# Three Helices on a Nuclease Domain: A Study in Molecular Recognition

The target is a MobA/VirD2-like nuclease domain-containing protein from Pseudomonadota; relaxases of this family are best known for nicking plasmid DNA during conjugation.

Target sequence: MILKGSQRGGAKQLARHLLNTAENEHVHVHELRGFMADDLEAAFQEAYAVSRGTRARQFLFSLSMNPPLQENVPTHTFEMAIEAVEQKLGLDGQPRAVVFHEKEGRRHAHVVWSRIDT

Starting binder sequence, a 70-residue minibinder: DLKKMVEEFAKKIEEAAKKNDETFKKYADKLLDLLEEVLKKAEGGDEEARQMAELLASVFASMIAQKFSN

Here is the predicted structure of the unmutated complex.
Amino acid sequence: MILKGSQRGGAKQLARHLLNTAENEHVHVHELRGFMADDLEAAFQEAYAVSRGTRARQFLFSLSMNPPLQENVPTHTFEMAIEAVEQKLGLDGQPRAVVFHEKEGRRHAHVVWSRIDT
Amino acid sequence: DLKKMVEEFAKKIEEAAKKNDETFKKYADKLLDLLEEVLKKAEGGDEEARQMAELLASVFASMIAQKFSN
């Protein structure tokens, strides 16, 4: 999912979406890298505020990873996959957040990168 | 359909790559190239492309898990 600077409430909505627990689902904010804020909603609002000082049309990029073939993907494996995608897309060095959702022993990751410094 | 096809393709790559690291790296790179191209379309508002990008990223994570989790 890509947030545009014209979507004033988008950062708050994305953060609340990522923190929202469905029935029998556990949420863990794994990482906030490169943000001054120390919680997810504040970090995304920080990215929005910074985008207002630039001409970036899109300020956050969200990608979910839900590996279809395995139940117990270790954290390190998600980190390796995220790093490879990040390097391929030129998002290395951007602020990022990683949030895990777990249900019935299966985890998926939500990764959000700032896109302000392009 | 498309989701099932991508999953089956990734599984076959993972099985073959366990015997040949060069083949694994080649197909991993191709998957990332495809992800990048699909994401460009998703930025244009193509919802099908957005869903495909999340599928490709998910399959890529599964490939990494298969390669390195044993």

Everything below, poses and outcomes alike, was computed; none of it was measured in an assay.

The site on the target was largely apolar. One helical surface offered F78, M80, A81, A84, V85 and L89, and the strand residues L60 to M65 lay alongside it. The loop residues N66, P67, P68 and L69 formed another part, and K88 and R115 supplied positive charge. The binder was a bundle of three helices. Helix 3 made the most contacts, with F60, A61 and I64 on the target's helices and E54, A57 and S58 along the strand and N66. Helix 2 set L32, L35 and L39 against V85, K88, L89 and F61, while its acidic D33 and E43 paired with K88 and R115. Helix 1 added only E7 on P68 and K11 on L69.

Each mutant below is compared with the parent sequence, meaning the best design up to that point.

## E36→M with A53→M

This mutant carried E36→M in helix 2 and A53→M in helix 3. It ranked far lower than the parent sequence, which was kept. In the parent, the binder's E36 lay against the target's L89, and A53 only grazed L63. The model found no placement of the mutant that it trusted, so the new contacts cannot be read. Crowding is one possible reason, since methionine is much larger than alanine, but the two mutations were not separated.

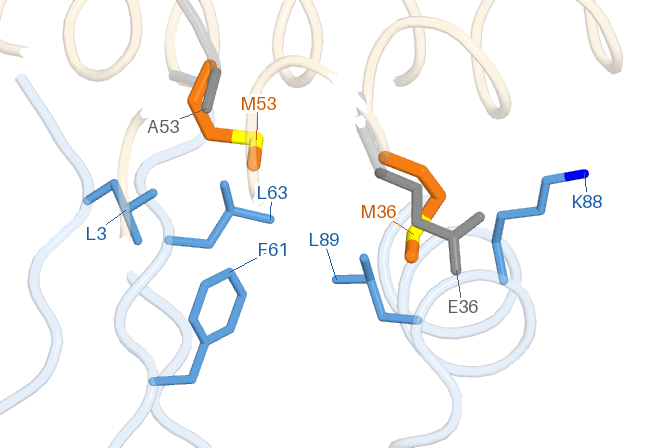
E36→M and A53→M near the target's L63, K88 and L89, with old side chains in gray, new ones in orange and target residues in blue. Dashes in these pictures mark polar contacts in a single prediction; the description keeps to bonds found in a majority of the models.

## E54→D with A61→V

Both mutations, E54→D and A61→V, fell in helix 3. The mutant came out ahead in the prediction and became the new parent sequence. E54 had hydrogen-bonded to the target's S64; D54 instead used its side chain to bond the backbone of S64, and also packed against that residue. A61 had touched only M65, whereas V61 reached M65, P67, F78 and A81. A57 lost its contact with L63. The larger apolar side chain at 61 probably suited these mostly apolar neighbors, though the share owed to D54 is unknown.

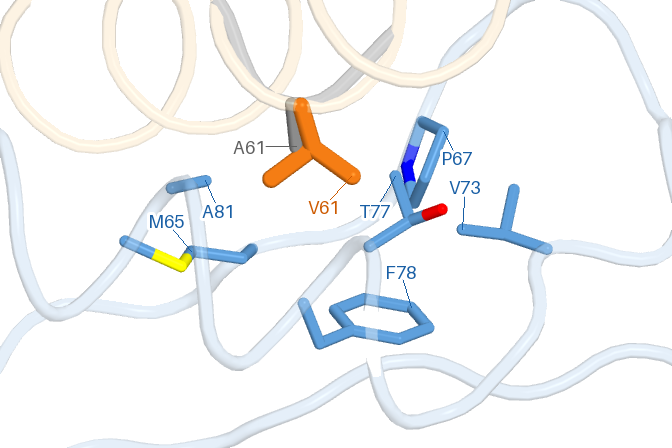
A61→V beside the target's M65, P67, F78 and A81.

## E43→T with S58→V

Here E43→T, near the end of helix 2, was joined to S58→V in helix 3. By the model, the mutant was far less likely to bind, and the parent sequence stayed. E43 had touched the target's I2 and Q58 and formed a salt bridge with R115. S58 had packed on M65 and N66, its side chain hydrogen-bonding to the backbone of N66. No reliable pose emerged to show what replaced these contacts. Threonine is much shorter than glutamate and may have left I2 and Q58 uncovered, but the blame cannot be divided.

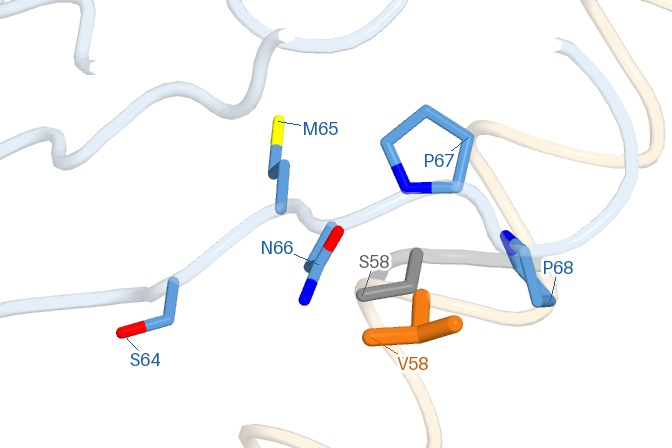
S58→V beside the target's M65, N66 and P67.

## L39→M with F68→Q

L39→M in helix 2 was combined with F68→Q near the end of helix 3. The mutant ranked level with the parent sequence, which was retained. M39 kept the contact with the target's L89 but lost the one with F61. At 68, phenylalanine had packed on M80; glutamine turned to T77, with both a hydrogen bond and packing. The exchange of an apolar contact for a polar one at 68 may have been roughly even.

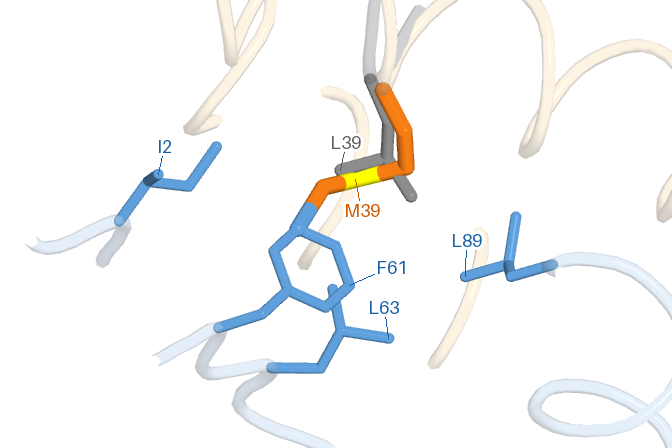
L39→M near the target's F61 and L89.

## S62→T with F68→E

The two mutations, S62→T and F68→E, both lay in helix 3. Predicted affinity was essentially unchanged, and the parent sequence was not replaced. S62 had made only light contact with the target's P67, P68 and L69, while T62 packed on P68. E68 gave up M80 and hydrogen-bonded to H76 and T77. Polar partners within reach probably helped position 68 accept a charged side chain.

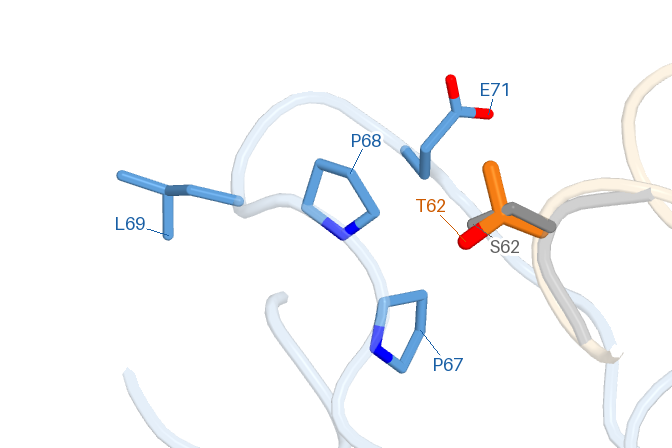
S62→T beside the target's P67, P68 and L69.

## V61→F with I64→T

V61→F and I64→T altered two neighboring contact positions in helix 3. The mutant was expected to have greatly reduced affinity, so the parent sequence stood. V61 had packed on the target's M65, P67, F78 and A81, and I64 on T77, M80 and A81. The model offered no dependable pose for the pair. Phenylalanine may have been too bulky for the space valine filled, although the more polar threonine could equally have contributed.

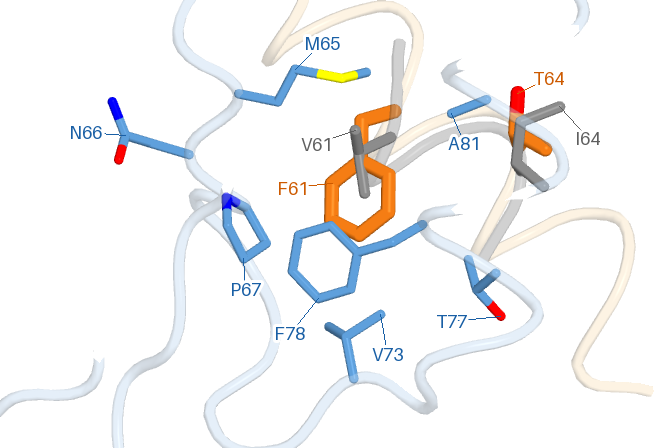
V61→F and I64→T beside the target's P67, T77, F78 and A81.

## L35→A with S58→I and I64→E

Three mutations came together: L35→A in helix 2, and S58→I and I64→E in helix 3. The mutant fell behind in the prediction, and the parent sequence was kept. The predicted pose itself changed. A35 no longer held the contact that L35 had made with the target's V85. I58 packed on N66, with a hydrogen bond between the two backbones. E64 left T77, M80 and A81 for R8, L14 and L60, forming a salt bridge with R8 and backbone-to-backbone hydrogen bonds with F59 and L60. A negative charge probably sat poorly against M80 and A81, but three simultaneous mutations prevent a firm assignment.

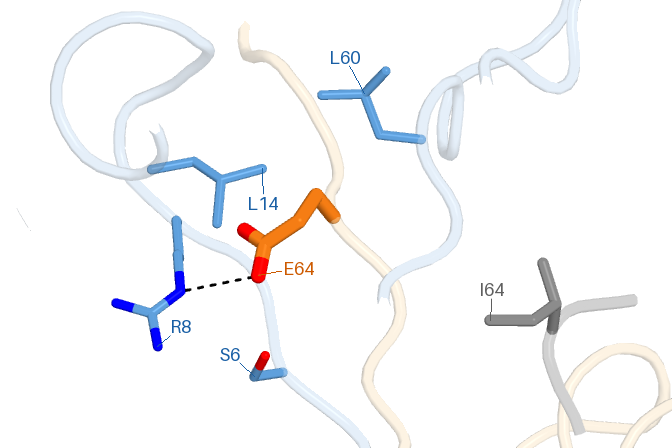
I64→E near the target's R8, L14 and L60, with the old binder laid onto the new pose.

## D54→N with F68→L

This helix 3 mutant combined D54→N with F68→L. It was predicted to bind about as well as the parent sequence, which remained in place. N54 preserved both the packing on the target's S64 and the side-chain hydrogen bond to that residue's backbone. L68 kept M80 and added T77. Asparagine is close to aspartate in size and can still hydrogen-bond, which suggests that the negative charge at 54 was not essential.

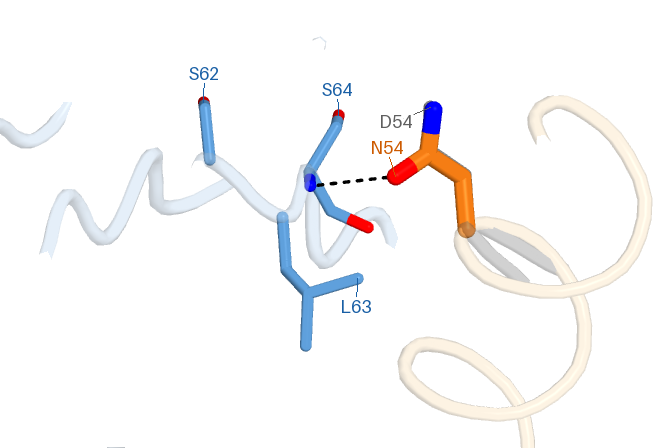
D54→N beside the target's S62, L63 and S64.

## E36→D with Q66→I

E36→D changed helix 2, and Q66→I changed helix 3. No meaningful difference in predicted affinity appeared, and the parent sequence carried on. E36 had packed on the target's K88 and L89; the shorter D36 kept only L89, while D33 gained packing on K88. Q66 had no lasting contact, and I66 merely skimmed L69 and Q70. S62 also gained L69. Such small shifts, with the negative charge at 36 retained, plausibly left the balance untouched.

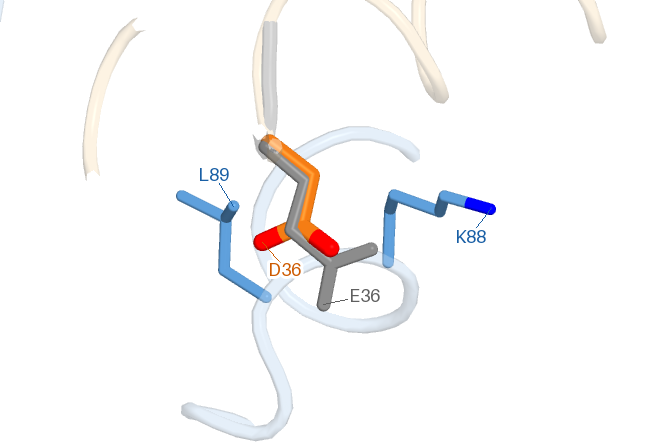
E36→D beside the target's K88 and L89.

## V61→K with S62→R and Q66→K

V61→K, S62→R and Q66→K placed three positively charged side chains on helix 3. The mutant ranked far below the parent sequence, which was kept. V61 had been packed among the target's M65, P67, F78 and A81; S62 had lightly touched P67, P68 and L69; Q66 had no steady partner. The model gave no trustworthy pose for the mutant. Lysine's charge was probably a poor match for the apolar surroundings of position 61, though the other two mutations may have added to the loss.

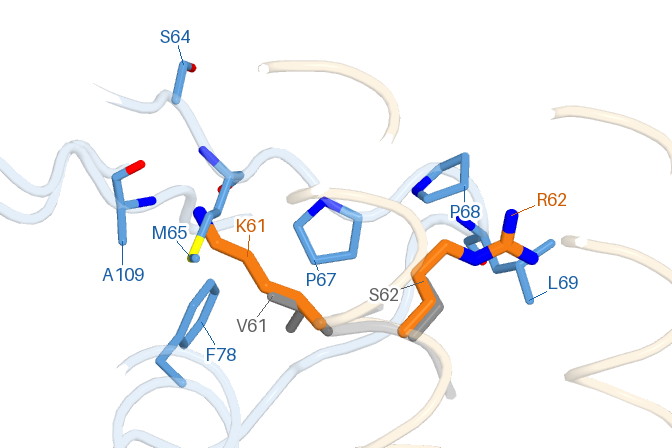
V61→K and S62→R near the target's M65, P67, P68 and F78, with the mutant laid onto the earlier pose.

## L39→Y with E43→M and I64→L

L39→Y and E43→M changed helix 2, and I64→L changed helix 3. The mutant ranked higher and became the parent sequence. Y39 kept the packing on the target's F61 and L89 and added a hydrogen bond to R115. M43 gave up glutamate's salt bridge with R115, yet packed on I2, F61 and R115, and its backbone hydrogen-bonded to Q58. L64 held M80 and A81 but let go of T77. Elsewhere, R50 gained I2, A57 gained L63 and S58 lost M65. Tyrosine's mix of aromatic ring and hydroxyl probably suited a place with both apolar and polar neighbors, but the three contributions were not isolated.

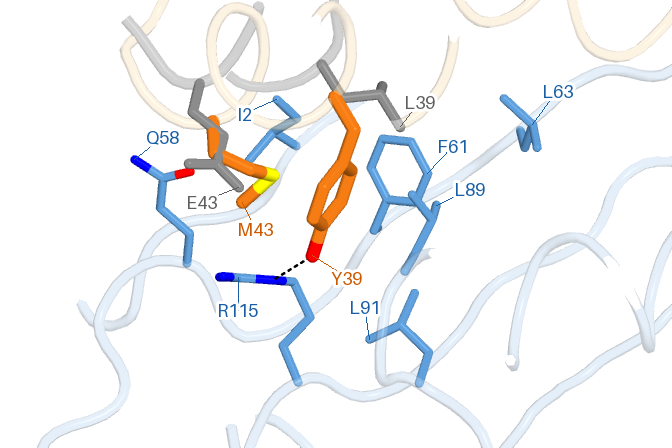
L39→Y and E43→M among the target's I2, Q58, F61, L89 and R115.

## E36→H with S58→M

E36→H in helix 2 was paired with S58→M in helix 3. The prediction put this mutant on a par with the parent sequence, which was not displaced. H36 kept glutamate's contacts with the target's K88 and L89, and D33 gained packing on K88. M58 lost serine's hydrogen bond to the backbone of N66 but packed on both N66 and P67. The added apolar contact may have offset the lost polar one.

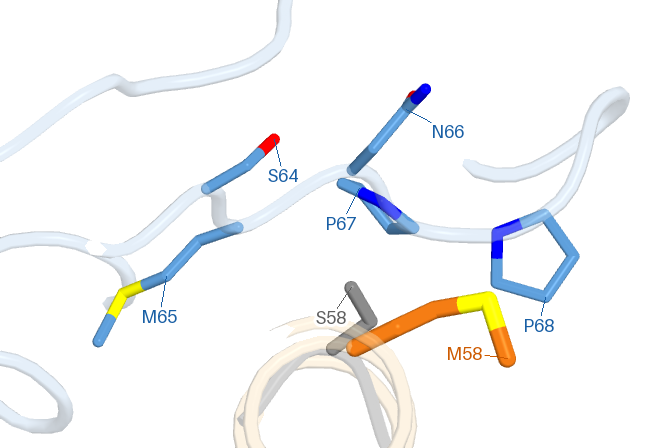
S58→M beside the target's M65, N66 and P67.

## A53→V with A65→V

A53→V and A65→V each enlarged a small side chain in helix 3. Expected affinity barely moved, and the parent sequence stayed. V53 packed on the target's L63, which A53 had only brushed, and V65 added L69 to the existing contact with V73. D33 gained K88, L35 gained L89 and R50 gained F61, while F60 lost V85. The contacts do not explain why these gains brought no predicted benefit.

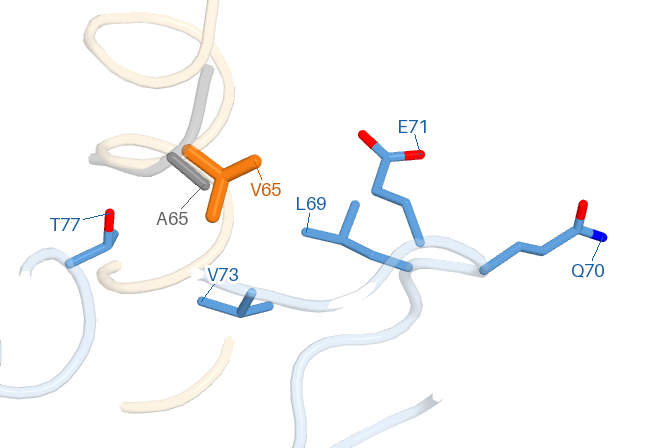
A65→V beside the target's L69 and V73.

## D54→N with A57→N

Both D54→N and A57→N introduced asparagine into helix 3. The mutant was less likely to bind, by the model, and the parent sequence was retained. N54 kept its side-chain hydrogen bond to the backbone of the target's S64 and also touched L63. N57 formed a similar bond to S64 and kept M65, but lost L63. In helix 2, Y39 gained V85 and K88, and A42 gained F61; however, L32 and L35 lost V85, and D33 lost its salt bridge with K88. A polar side chain at 57 may have fitted poorly beside L63 and M65, an inference that the pairing leaves open.

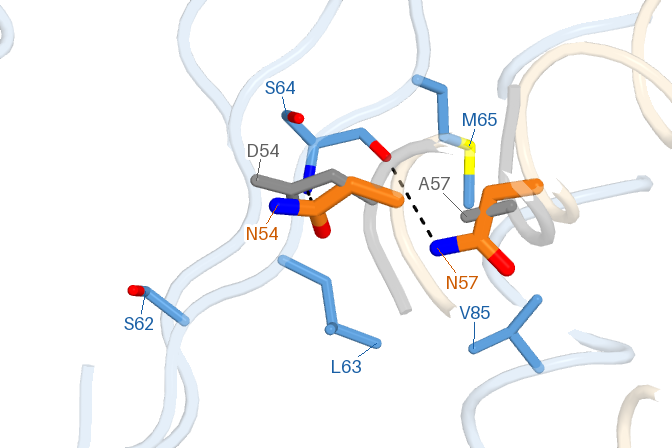
D54→N and A57→N beside the target's L63, S64 and M65.

## A57→L with S58→Q

A57→L and S58→Q changed adjacent residues in helix 3. The mutant was expected to have much lower affinity, and the parent sequence remained. L57 touched the same target residues as alanine, L63 and M65. Q58 packed on N66, P67 and P68 but lost the hydrogen bond to N66's backbone. Y39 gained L63 and lost its hydrogen bond to R115; M43 also lost R115, and R50 lost I2. Leucine's extra bulk may have disturbed these neighbors, although Q58 changed at the same time.

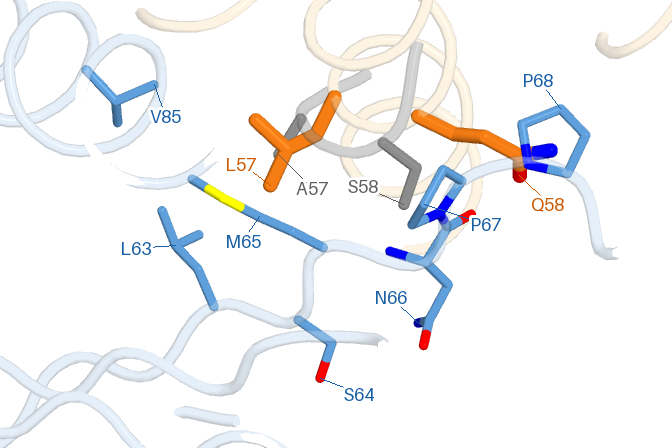
A57→L and S58→Q near the target's L63, M65, N66, P67 and P68.

## L32→R with D33→I

L32→R and D33→I altered consecutive residues in helix 2. The mutant came out far behind in the prediction, leaving the parent sequence unchanged. L32 had packed on the target's V85 and K88, and D33 had formed a salt bridge with K88. The model could not place the mutant with confidence. Positively charged arginine probably repelled K88 just as the neighboring negative charge disappeared, but the two effects cannot be weighed separately.

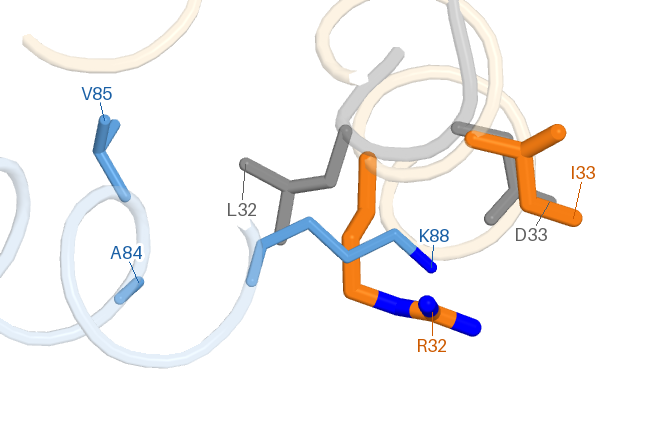
L32→R and D33→I near the target's A84, V85 and K88, with the mutant laid onto the earlier pose.

## K19→N with R50→Q

K19→N lay in a loop, and R50→Q lay in helix 3. The mutant was expected to enhance affinity and became the parent sequence. Neither K19 nor N19 had a steady target contact. Q50 preserved what R50 had done, packing on the target's I2 and using its side chain to hydrogen-bond the backbone of S62. L32 gained A84 and S62 gained P68, while M43 lost I2. These modest changes do not clearly account for the improvement.

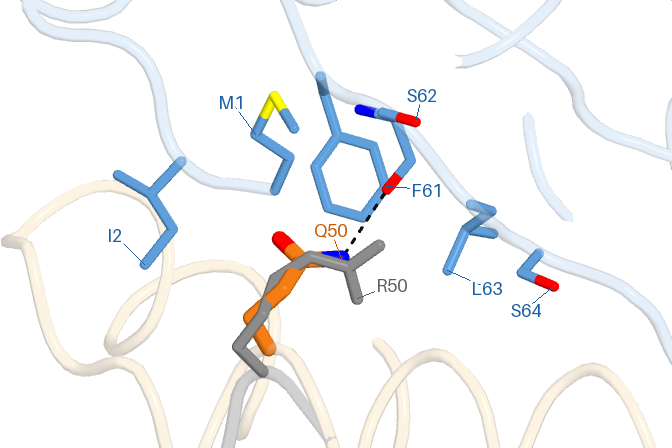
R50→Q beside the target's I2, F61 and S62.

## G45→P with Q50→E

G45→P changed a loop, and Q50→E changed helix 3. The mutant ranked lower, and the parent sequence was kept. G45 had just touched the target's I2; P45 made no lasting contact. E50 only grazed M1 and I2 and lost the hydrogen bond to the backbone of S62. M43 lost F61, S58 lost a hydrogen bond to the backbone of S64, and S62 lost P68. A negative charge at 50 may have suited this spot less well than a neutral or positive group, though proline may also have contributed.

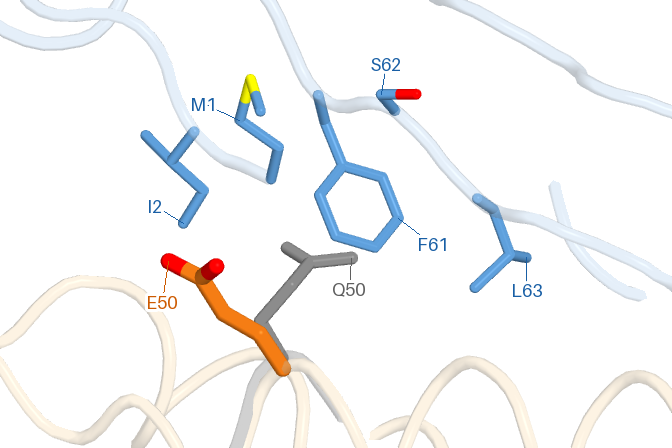
Q50→E near the target's M1, I2 and S62.

## M43→W with V61→Y

M43→W in helix 2 and V61→Y in helix 3 introduced two large aromatic side chains. By the model, the mutant was much less likely to bind, and the parent sequence held its place. W43 touched the target's I2, Q58, L60, F61 and R115, more than methionine had. Y61 reached P67, V73, T77, F78 and A81 but lost M65, and S62 lost P67. More contacts did not mean a better prediction; excess bulk is a plausible reason, at either position or both.

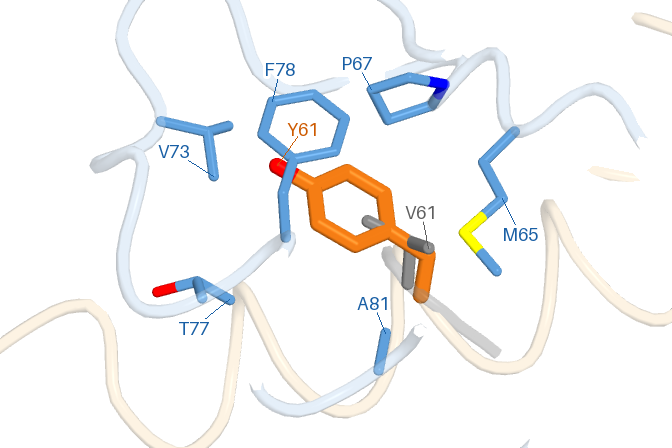
V61→Y among the target's P67, V73, T77, F78 and A81.

## The final sequence

The overall best was the mutant that introduced K19→N and R50→Q, which also carried E54→D, A61→V, L39→Y, E43→M and I64→L. It ranked far above the starting design, with a confidently predicted interface.

Final binder sequence: DLKKMVEEFAKKIEEAAKNNDETFKKYADKLLDLLEEVYKKAMGGDEEAQQMADLLASVFVSMLAQKFSN

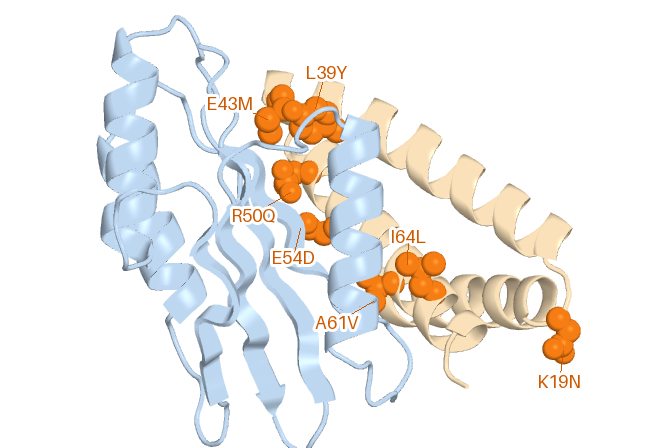
The whole final complex, with the target in pale blue, the binder in pale orange and the side chains that differ from the start as orange spheres.

## What this target wants from a binder

The predictions favor a medium-sized apolar side chain at binder position 61, facing the target's M65, P67, F78 and A81. Valine served there, while every mutant with phenylalanine, tyrosine or lysine fell far behind, always alongside other mutations. Position 64, against M80 and A81, favors leucine or isoleucine; threonine and glutamate appeared only in mutants that ranked lower. Alanine looks best at 57, beside L63 and M65, since the mutants with asparagine or leucine both lost ground.

In helix 2, the predictions favor leucine at 32 and an acidic residue at 33, next to V85 and K88, though these were tested only together. Tyrosine at 39 and methionine at 43 belonged to a successful trio around F61, L89 and R115. Along the strand, a small side chain that can hydrogen-bond to the backbone of S64 suits position 54, and glutamine at 50 does the same for S62.

Some positions look forgiving. Position 68 accepted polar, acidic and apolar side chains, and 36 accepted aspartate and histidine. Position 58 accepted methionine, so its serine hydrogen bond does not look indispensable. What the predictions advise against is oversized side chains at 57 and 61, charge against the apolar helix surface, and added positive charge near K88. Contact counts alone are a poor guide: the fit of each side chain appears to matter more.